Designing a minibinder against a YdhG-like domain

The surface covered by the binder is a patch of strands and loops on a YdhG-like domain-containing protein from Actinomycetes, with aromatic side chains in the middle and charged ones around the rim. The binder is a helical protein of 63 residues. All structures and binding outcomes described here come from a prediction model, and none is measured.

Target sequence: MSEPETTPDTTPDTTTDTTPDAEAPGAPTTVDAYVHGFPDGPRQVLEQVHAALRRAVPGGEEKIRYGMPAIMFADRYGIHFAGWKKHVGLYPVGELDPDLEAEIAPHRAAKDTVQFFYKDPVPYDLIERVARALAARHRA

Starting binder: PDYEEELEKLFRNDEDLRELYVEFKKNPTIYKEGLKAFKQYGGNPESIAIIVDKIAELLDRHQ

Predicted structure:
Amino acid sequence: MSEPETTPDTTPDTTTDTTPDAEAPGAPTTVDAYVHGFPDGPRQVLEQVHAALRRAVPGGEEKIRYGMPAIMFADRYGIHFAGWKKHVGLYPVGELDPDLEAEIAPHRAAKDTVQFFYKDPVPYDLIERVARALAARHRA
Amino acid sequence: PDYEEELEKLFRNDEDLRELYVEFKKNPTIYKEGLKAFKQYGGNPESIAIIVDKIAELLDRHQ
Repeated sequence: MSEPETTPDTTPDTTTDTTPDAEAPGAPTTVDAYVHGFPDGPRQVLEQVHAALRRAVPGGEEKIRYGMPAIMFADRYGIHFAGWKKHVGLYPVGELDPDLEAEIAPHRAAKDTVQFFYKDPVPYDLIERVARALAARHRA
Repeated sequence: PDYEEELEKLFRNDEDLRELYVEFKKNPTIYKEGLKAFKQYGGNPESIAIIVDKIAELLDRHQ
């Protein structure tokens, strides 16, 4: 009927934007399509993050939520990841048990935000353990 | 910036959030806390995921 609500109200200002605009036509609608849109280096990291989250939440629904890949734990809870120019972020990563928090703390960007830089080794097993712990909190 | 309007758009535009909106609006304390979180984190995608998680936890706690 009318045009989609997806006006490019913010013109992408860089050709190296690693996060597609979710509101634009042709934006990825699956996690795999999202990940495959990245250059080789970041893409390999995103693939491994995706795999880690799949291991943590077997059978979790996967979808694009807020323009980001999401793996749903149950109902309305899930974990999201997004590729940026220099890092991948995980959202939300709230309170964790003290031992696990000690491992993730160097990777926190904010209280509920974790990030991993592509140029550094990415701890995929830690990511899996964090996601598993978060999912366990919301199992209904 | 009209944070209430932006928060309303968030709930209208996401299928998972529509049910939360009804319950969220019934709870003035939760509504106020959700709006405070939204002001703190802004409207970028990672902030939205954090805000939604916090609102859902608040609503579940009132069960």

At the start, the binder's fourth helix lies across target Tyr66, Tyr77, His80, Tyr91 and Pro92, while its second helix reaches Lys63, Arg65, Tyr66 and Arg76. Each step mutates the current lead, initially this starting design, and is compared with it.

Step 1 combines Leu20→Val, Tyr41→Phe, Ile48→Arg and Asp53→Arg, and scores below the lead. The model cannot place this binder reliably, so only the old contacts are known. Leu20 rests on target Arg76, and Tyr41 hydrogen-bonds to target Asp112, which phenylalanine cannot do. Long, positive arginines may fit poorly where Ile48 meets target Tyr66 and Asp53 meets Tyr77 and Pro92, but no mutation can be singled out.

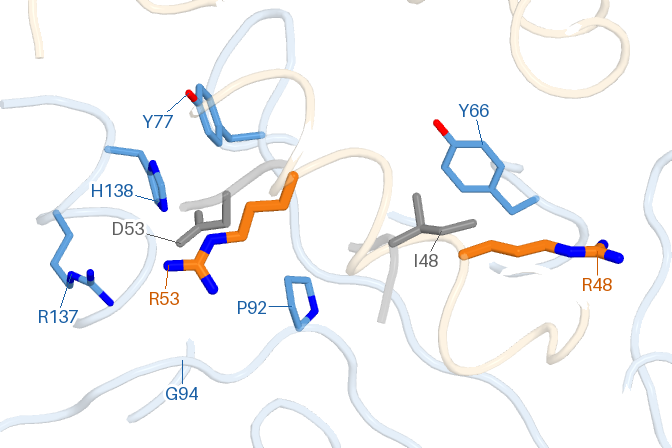
Asp53→Arg and Ile48→Arg near target Tyr66, Tyr77 and Pro92, with old side chains gray, new ones orange and target residues blue. In every panel, a dashed line is a polar contact in that particular model; the discussion ignores those that don't recur across predictions.

With Leu20→Ser, Glu46→Asp, Ala49→Ile and Lys54→Gln, step 2 is predicted to bind worse, and its position is uncertain. It shortens the side chains touching target Arg76 and Tyr91, adds bulk where Ala49 faces Tyr66 and His80, and removes the charge pairing Lys54 with Asp112. Any of these could contribute.

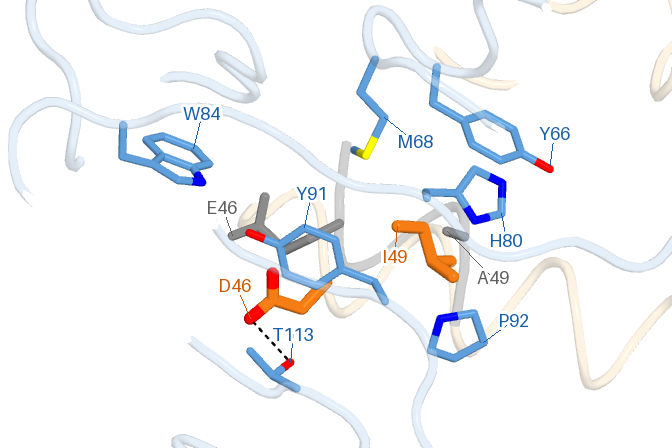
Ala49→Ile and Glu46→Asp beside target Tyr66, His80, Trp84 and Tyr91.

Step 3 makes Ile48→Leu, Ala49→Leu and Ile50→Gly, and predicted binding is reduced. No dependable complex emerges. Leucine may crowd the space that Ala49 occupies, while glycine gives up Ile50's packing against target Pro92 and Asp112 and tends to weaken a helix.

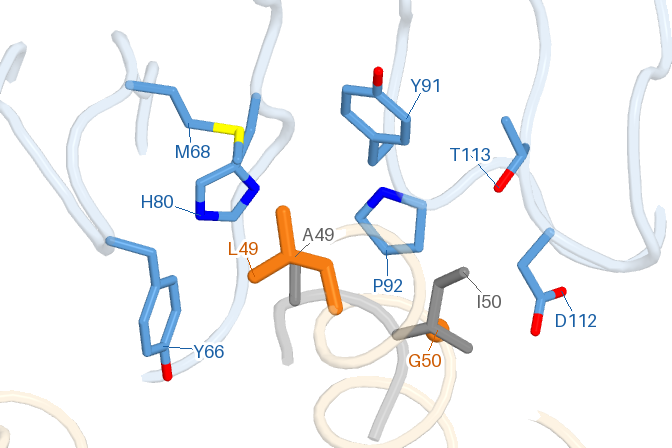
Ala49→Leu and Ile50→Gly with target Tyr66, His80, Pro92 and Asp112.

In step 4, Glu15→Pro leaves predicted binding about unchanged. Neither residue keeps a contact with the target, and this position near the start of the second helix appears to tolerate proline. The lead stays.

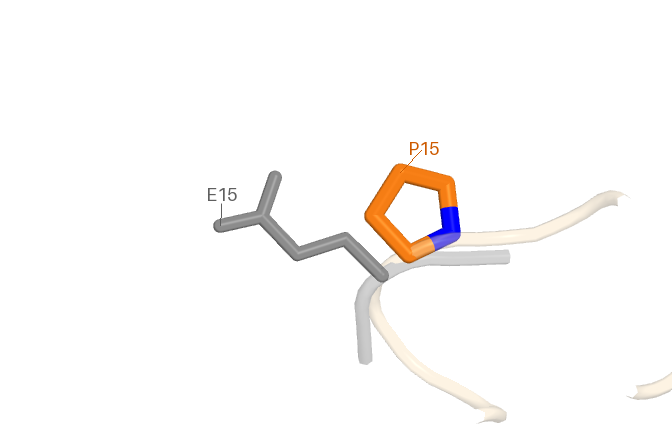
Glu15→Pro, with no target residue close enough to draw.

Ala49→Ser alone, in step 5, is predicted to destabilize the complex. The model no longer settles on a binding arrangement. Serine is barely larger than alanine, so the likely problem is its hydroxyl, which would be buried against target Tyr66 and His80, perhaps without a hydrogen-bond partner.

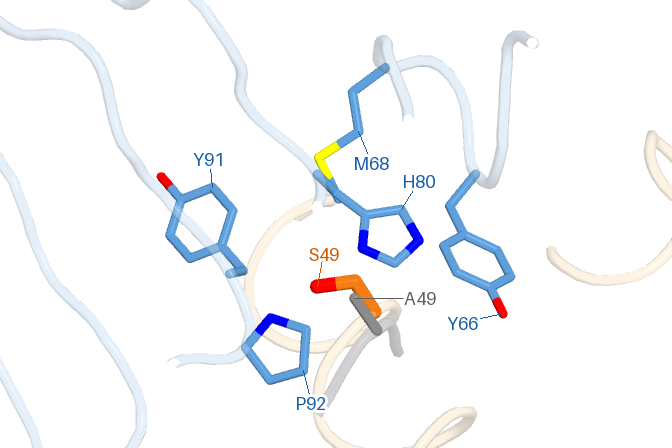
Ala49→Ser among target Tyr66, Met68, His80 and Tyr91.

Step 6 brings Ile50→Val, Asp53→Ser and Leu59→Arg, and the binder is less likely to bind, by the model. Its placement is unreliable. The first two mutations trim side chains that meet target Pro92, and the third puts a positive charge where Leu59 only grazes target Arg76. Lost packing and repulsion are both plausible.

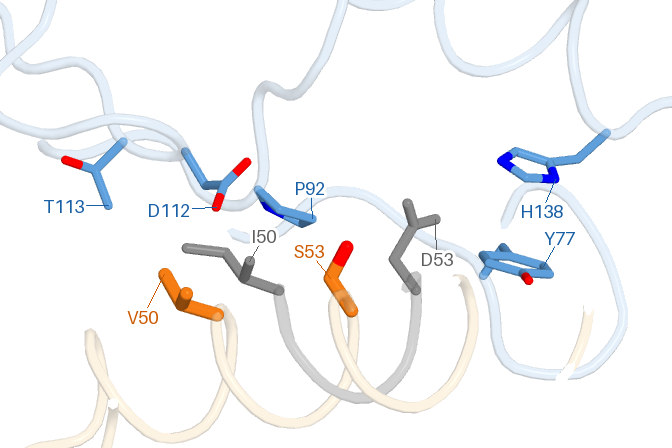
Ile50→Val and Asp53→Ser near target Tyr77, Pro92 and Asp112.

The pair Ala49→Leu and Lys54→Gln, in step 7, scores below the lead. Again there is no trustworthy structure. Crowding against target Tyr66 and His80 cannot be separated here from losing the salt bridge to Asp112.

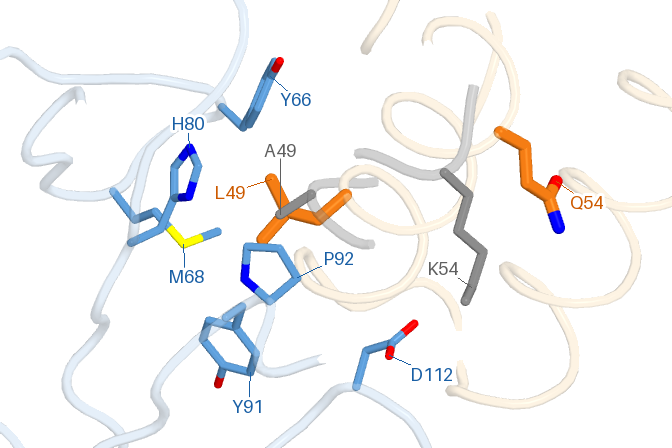
Ala49→Leu and Lys54→Gln with target Tyr66, His80 and Asp112.

Step 8 tests Ala49→Ile by itself, and it is predicted to bind worse. The binder has no clear position on the target. Isoleucine is nonpolar like alanine, so its branched bulk is the probable cause. Together with the serine result, this suggests that the space by target Tyr66 and His80 is both tight and unwelcoming to polar groups.

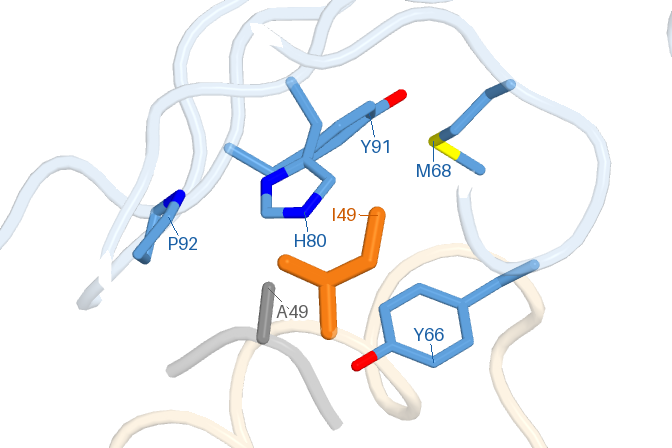
Ala49→Ile among target Tyr66, Met68, His80 and Tyr91.

Asp16→Glu and Asp53→Gln, in step 9, score level with the lead and are not kept. Glu16 retains the salt bridge to target Arg65 but loses the one to Lys63. Gln53 lies against target Tyr77 and Pro92 as aspartate does, suggesting that this contact does not need a charge.

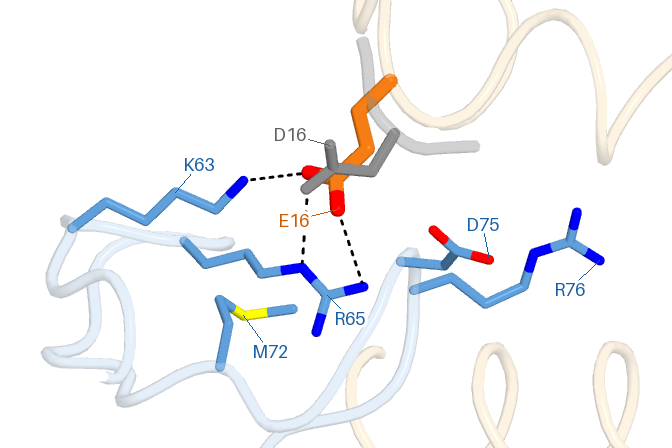
Asp16→Glu near target Lys63 and Arg65.

Step 10, Ile48→Phe, makes no real difference to predicted binding. Both side chains lean on target Tyr66, so position 48 seems to have room that its neighbor lacks. The starting design remains the lead.

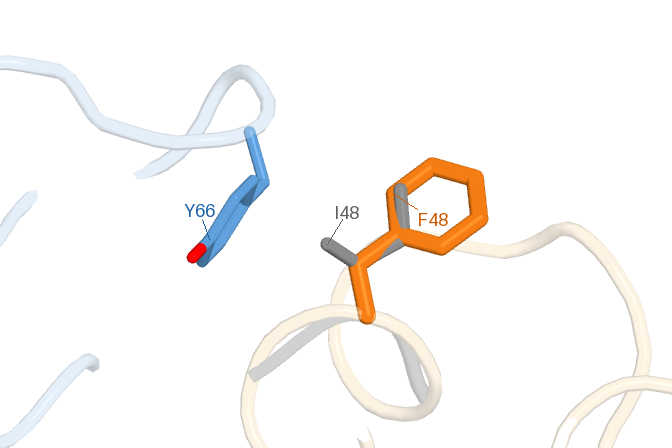
Ile48→Phe beside target Tyr66, with the old binder laid onto the new pose.

Step 11 combines Asn13→Ser, Asp16→Glu and Ala49→Pro, and scores above the lead. Position 13 stays off the target, and Glu16 again pairs only with Arg65. Pro49 keeps alanine's contacts with target Tyr66 and His80 and adds Met68 and Tyr91. Binder Glu46 gains a hydrogen bond to Tyr91, while Pro45 loses contact with Met68. Proline's compact, nonpolar ring may fill the pocket without crowding it, though the mutation is not tested alone. All three carry forward.

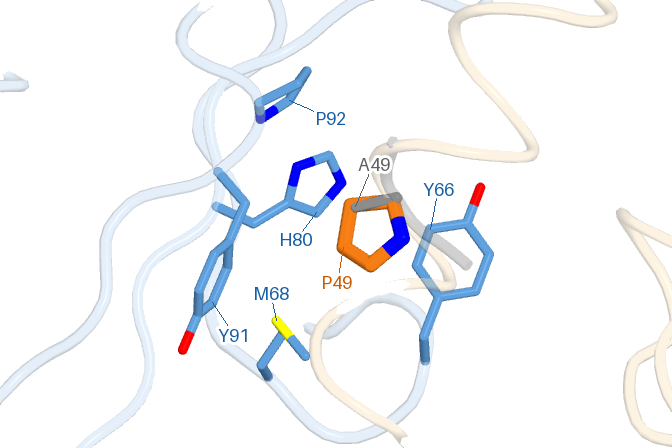
Ala49→Pro among target Tyr66, Met68, His80 and Tyr91.

With Glu15→Pro and Tyr21→Gly in step 12, predicted binding is improved, and both are kept. These second-helix positions have no lasting target contact before or after, so contacts do not explain the gain. The proline alone was neutral in the starting design, which hints at a role for Gly21 or for the combination.

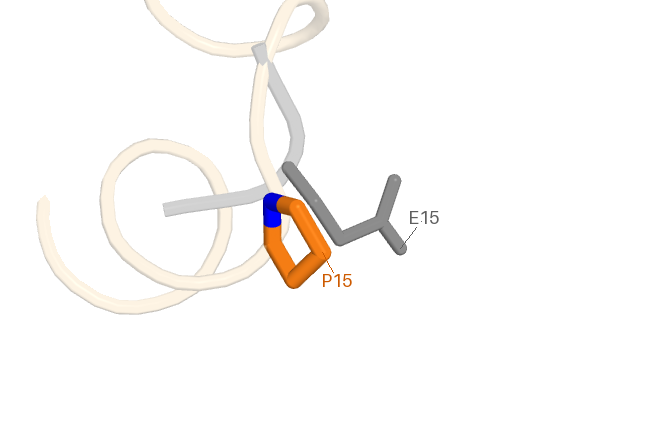
Glu15→Pro, with no target residue in drawing range.

Step 13 introduces Arg12→Glu, Gly43→Asn, Ile48→Val and Glu57→Arg, which together are predicted to stabilize the complex. Positions 12 and 43 stay clear of the target, and Val48 still touches Tyr66. Despite its reversed charge, Arg57 keeps the packing and backbone hydrogen bond with target Tyr77. Elsewhere, binder Glu46 gains a hydrogen bond to His87 and Ile50 reaches Tyr91, so a small shift in seating may help. This becomes the current lead.

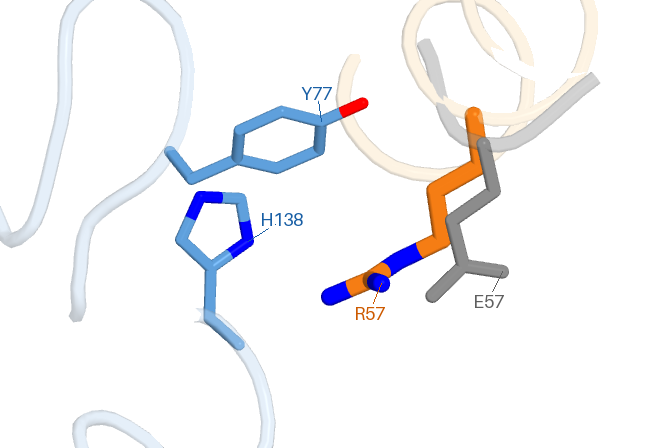
Glu57→Arg beside target Tyr77 and His138.

Lys36→Glu, Glu46→Gln and Val52→Ala, in step 14, give a design more likely to bind, by the model. Position 36 is off the interface. Gln46 still packs against target Tyr91 but gives up glutamate's hydrogen bonds to Trp84, His87 and Tyr91, along with its packing on Trp84. Ala52 stays on target Tyr66, which binder Asp14 now also touches. The smaller alanine may let that ring settle closer, and a neutral glutamine may be easier to bury. All three join the lead.

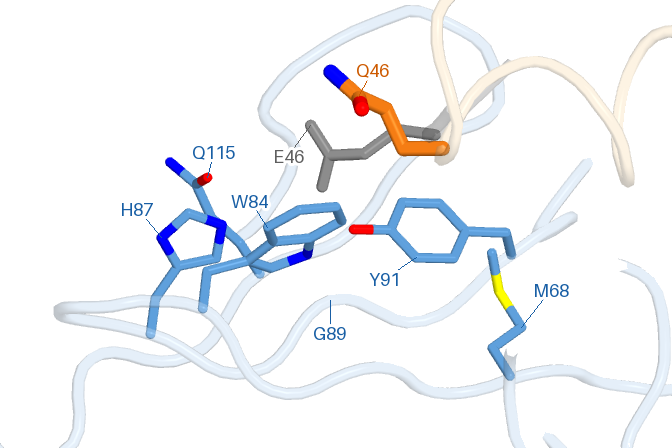
Glu46→Gln near target Trp84, His87 and Tyr91.

In step 15, Asn44→Glu scores about the same and is not adopted. This loop residue, just before the fourth helix, makes no steady target contact in either form.

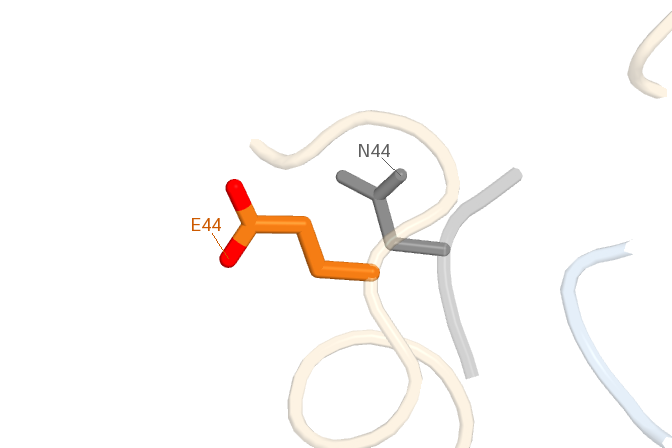
Asn44→Glu, with no target residue near enough to show.

Step 16 makes Tyr41→Leu, and predicted binding is essentially unchanged. Leucine loses the hydrogen bond from the third helix to target Asp112 and forms no replacement, so that bond appears dispensable here. The lead keeps tyrosine.

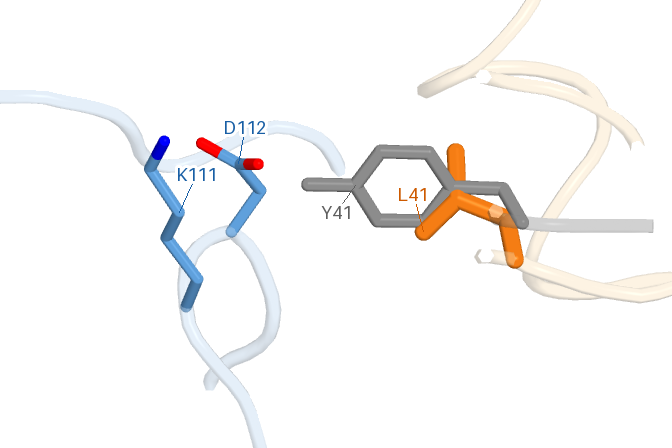
Tyr41→Leu near target Lys111 and Asp112.

Gln46→Glu, Asp53→Gln and Arg57→Glu, in step 17, are predicted to bind about as well as the lead, which stays. Glu46 hydrogen-bonds to target Trp84, His87, Tyr91 and Gln115. Gln53 preserves the packing on Tyr77 and Pro92, and Glu57 holds Tyr77 but lacks arginine's hydrogen bond to His138. Binder Asp14 also bonds to the backbone of Tyr66, and Ile50 touches Thr113. Extra hydrogen bonds need not bring a net gain, perhaps because polar groups must shed water to form them.

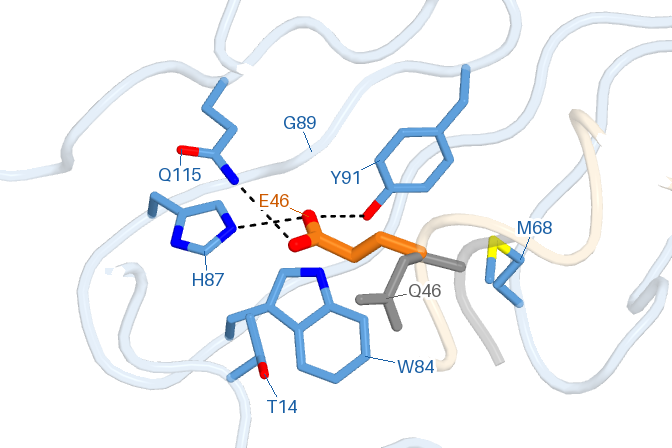
Gln46→Glu with target Trp84, His87, Tyr91 and Gln115.

Step 18 combines Val48→Phe, Pro49→Asn and Ala56→Tyr, and scores far below the lead. The model finds no convincing complex. Phe48 was tolerated in the starting design, so suspicion falls on the others. Asparagine puts a polar group in proline's pocket, and tyrosine adds a large ring where Ala56 sits close against target Arg76 and Tyr77.

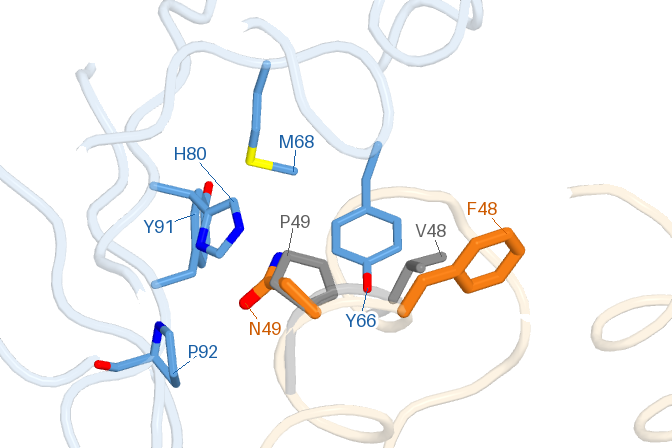
Pro49→Asn and Val48→Phe near target Tyr66, Met68, His80 and Tyr91.

Phe24→Leu, in step 19, is predicted to bind better and is kept. Neither side chain has a steady target contact, so the interface offers no direct explanation. A change in the binder's own packing around the second helix is one possibility.

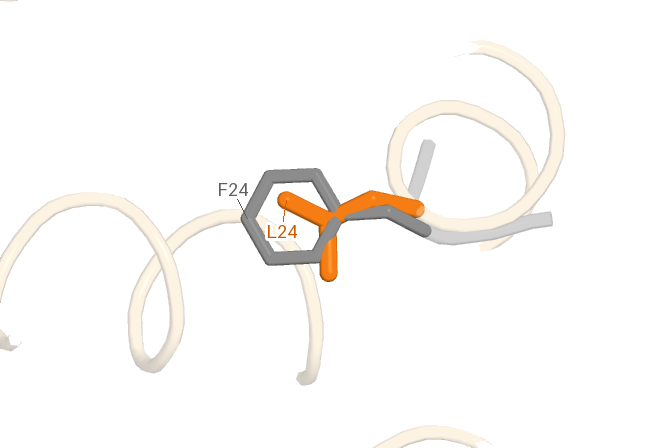
Phe24→Leu, with no target residue close enough to appear.

The step 19 design is the best overall, scoring far above the start with a confidently predicted interface. It carries Arg12→Glu, Asn13→Ser, Glu15→Pro, Asp16→Glu, Tyr21→Gly, Phe24→Leu, Lys36→Glu, Gly43→Asn, Glu46→Gln, Ile48→Val, Ala49→Pro, Val52→Ala and Glu57→Arg.

Final binder: PDYEEELEKLFESDPELRELGVELKKNPTIYKEGLEAFKQYGNNPQSVPIIADKIARLLDRHQ

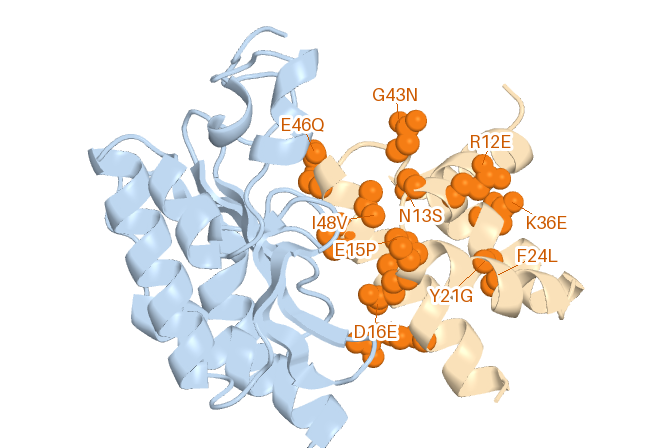
The final complex, with the target pale blue, the binder pale orange and side chains that differ from the start as orange spheres.

The predictions favor a helix that lies close against the target's aromatic patch. Binder position 49 is the most clearly sensitive, suiting compact, nonpolar proline or alanine in the pocket lined by target Tyr66, Met68, His80 and Tyr91. Binder Asp14, Leu17, Val48 and Ala52 also surround Tyr66, with some freedom of size at 48. Ile50 and Asp53 cover target Pro92, while Ala56, Arg57 and Asp60 hold Tyr77. Position 46 accepts glutamine or glutamate against Tyr91, position 53 accepts glutamine, and 57 accepts either charge.

At the rim, the favored design pairs binder Glu16 with target Arg65, Glu23 with Arg76 and Lys54 with Asp112, though none of these bridges is tested alone. The predictions argue most clearly against polar or bulky residues at 49, and more tentatively against enlarging 56 or shrinking 50. They give little reward for simply adding hydrogen bonds, and they show that residues away from the interface, such as 24, are worth varying too.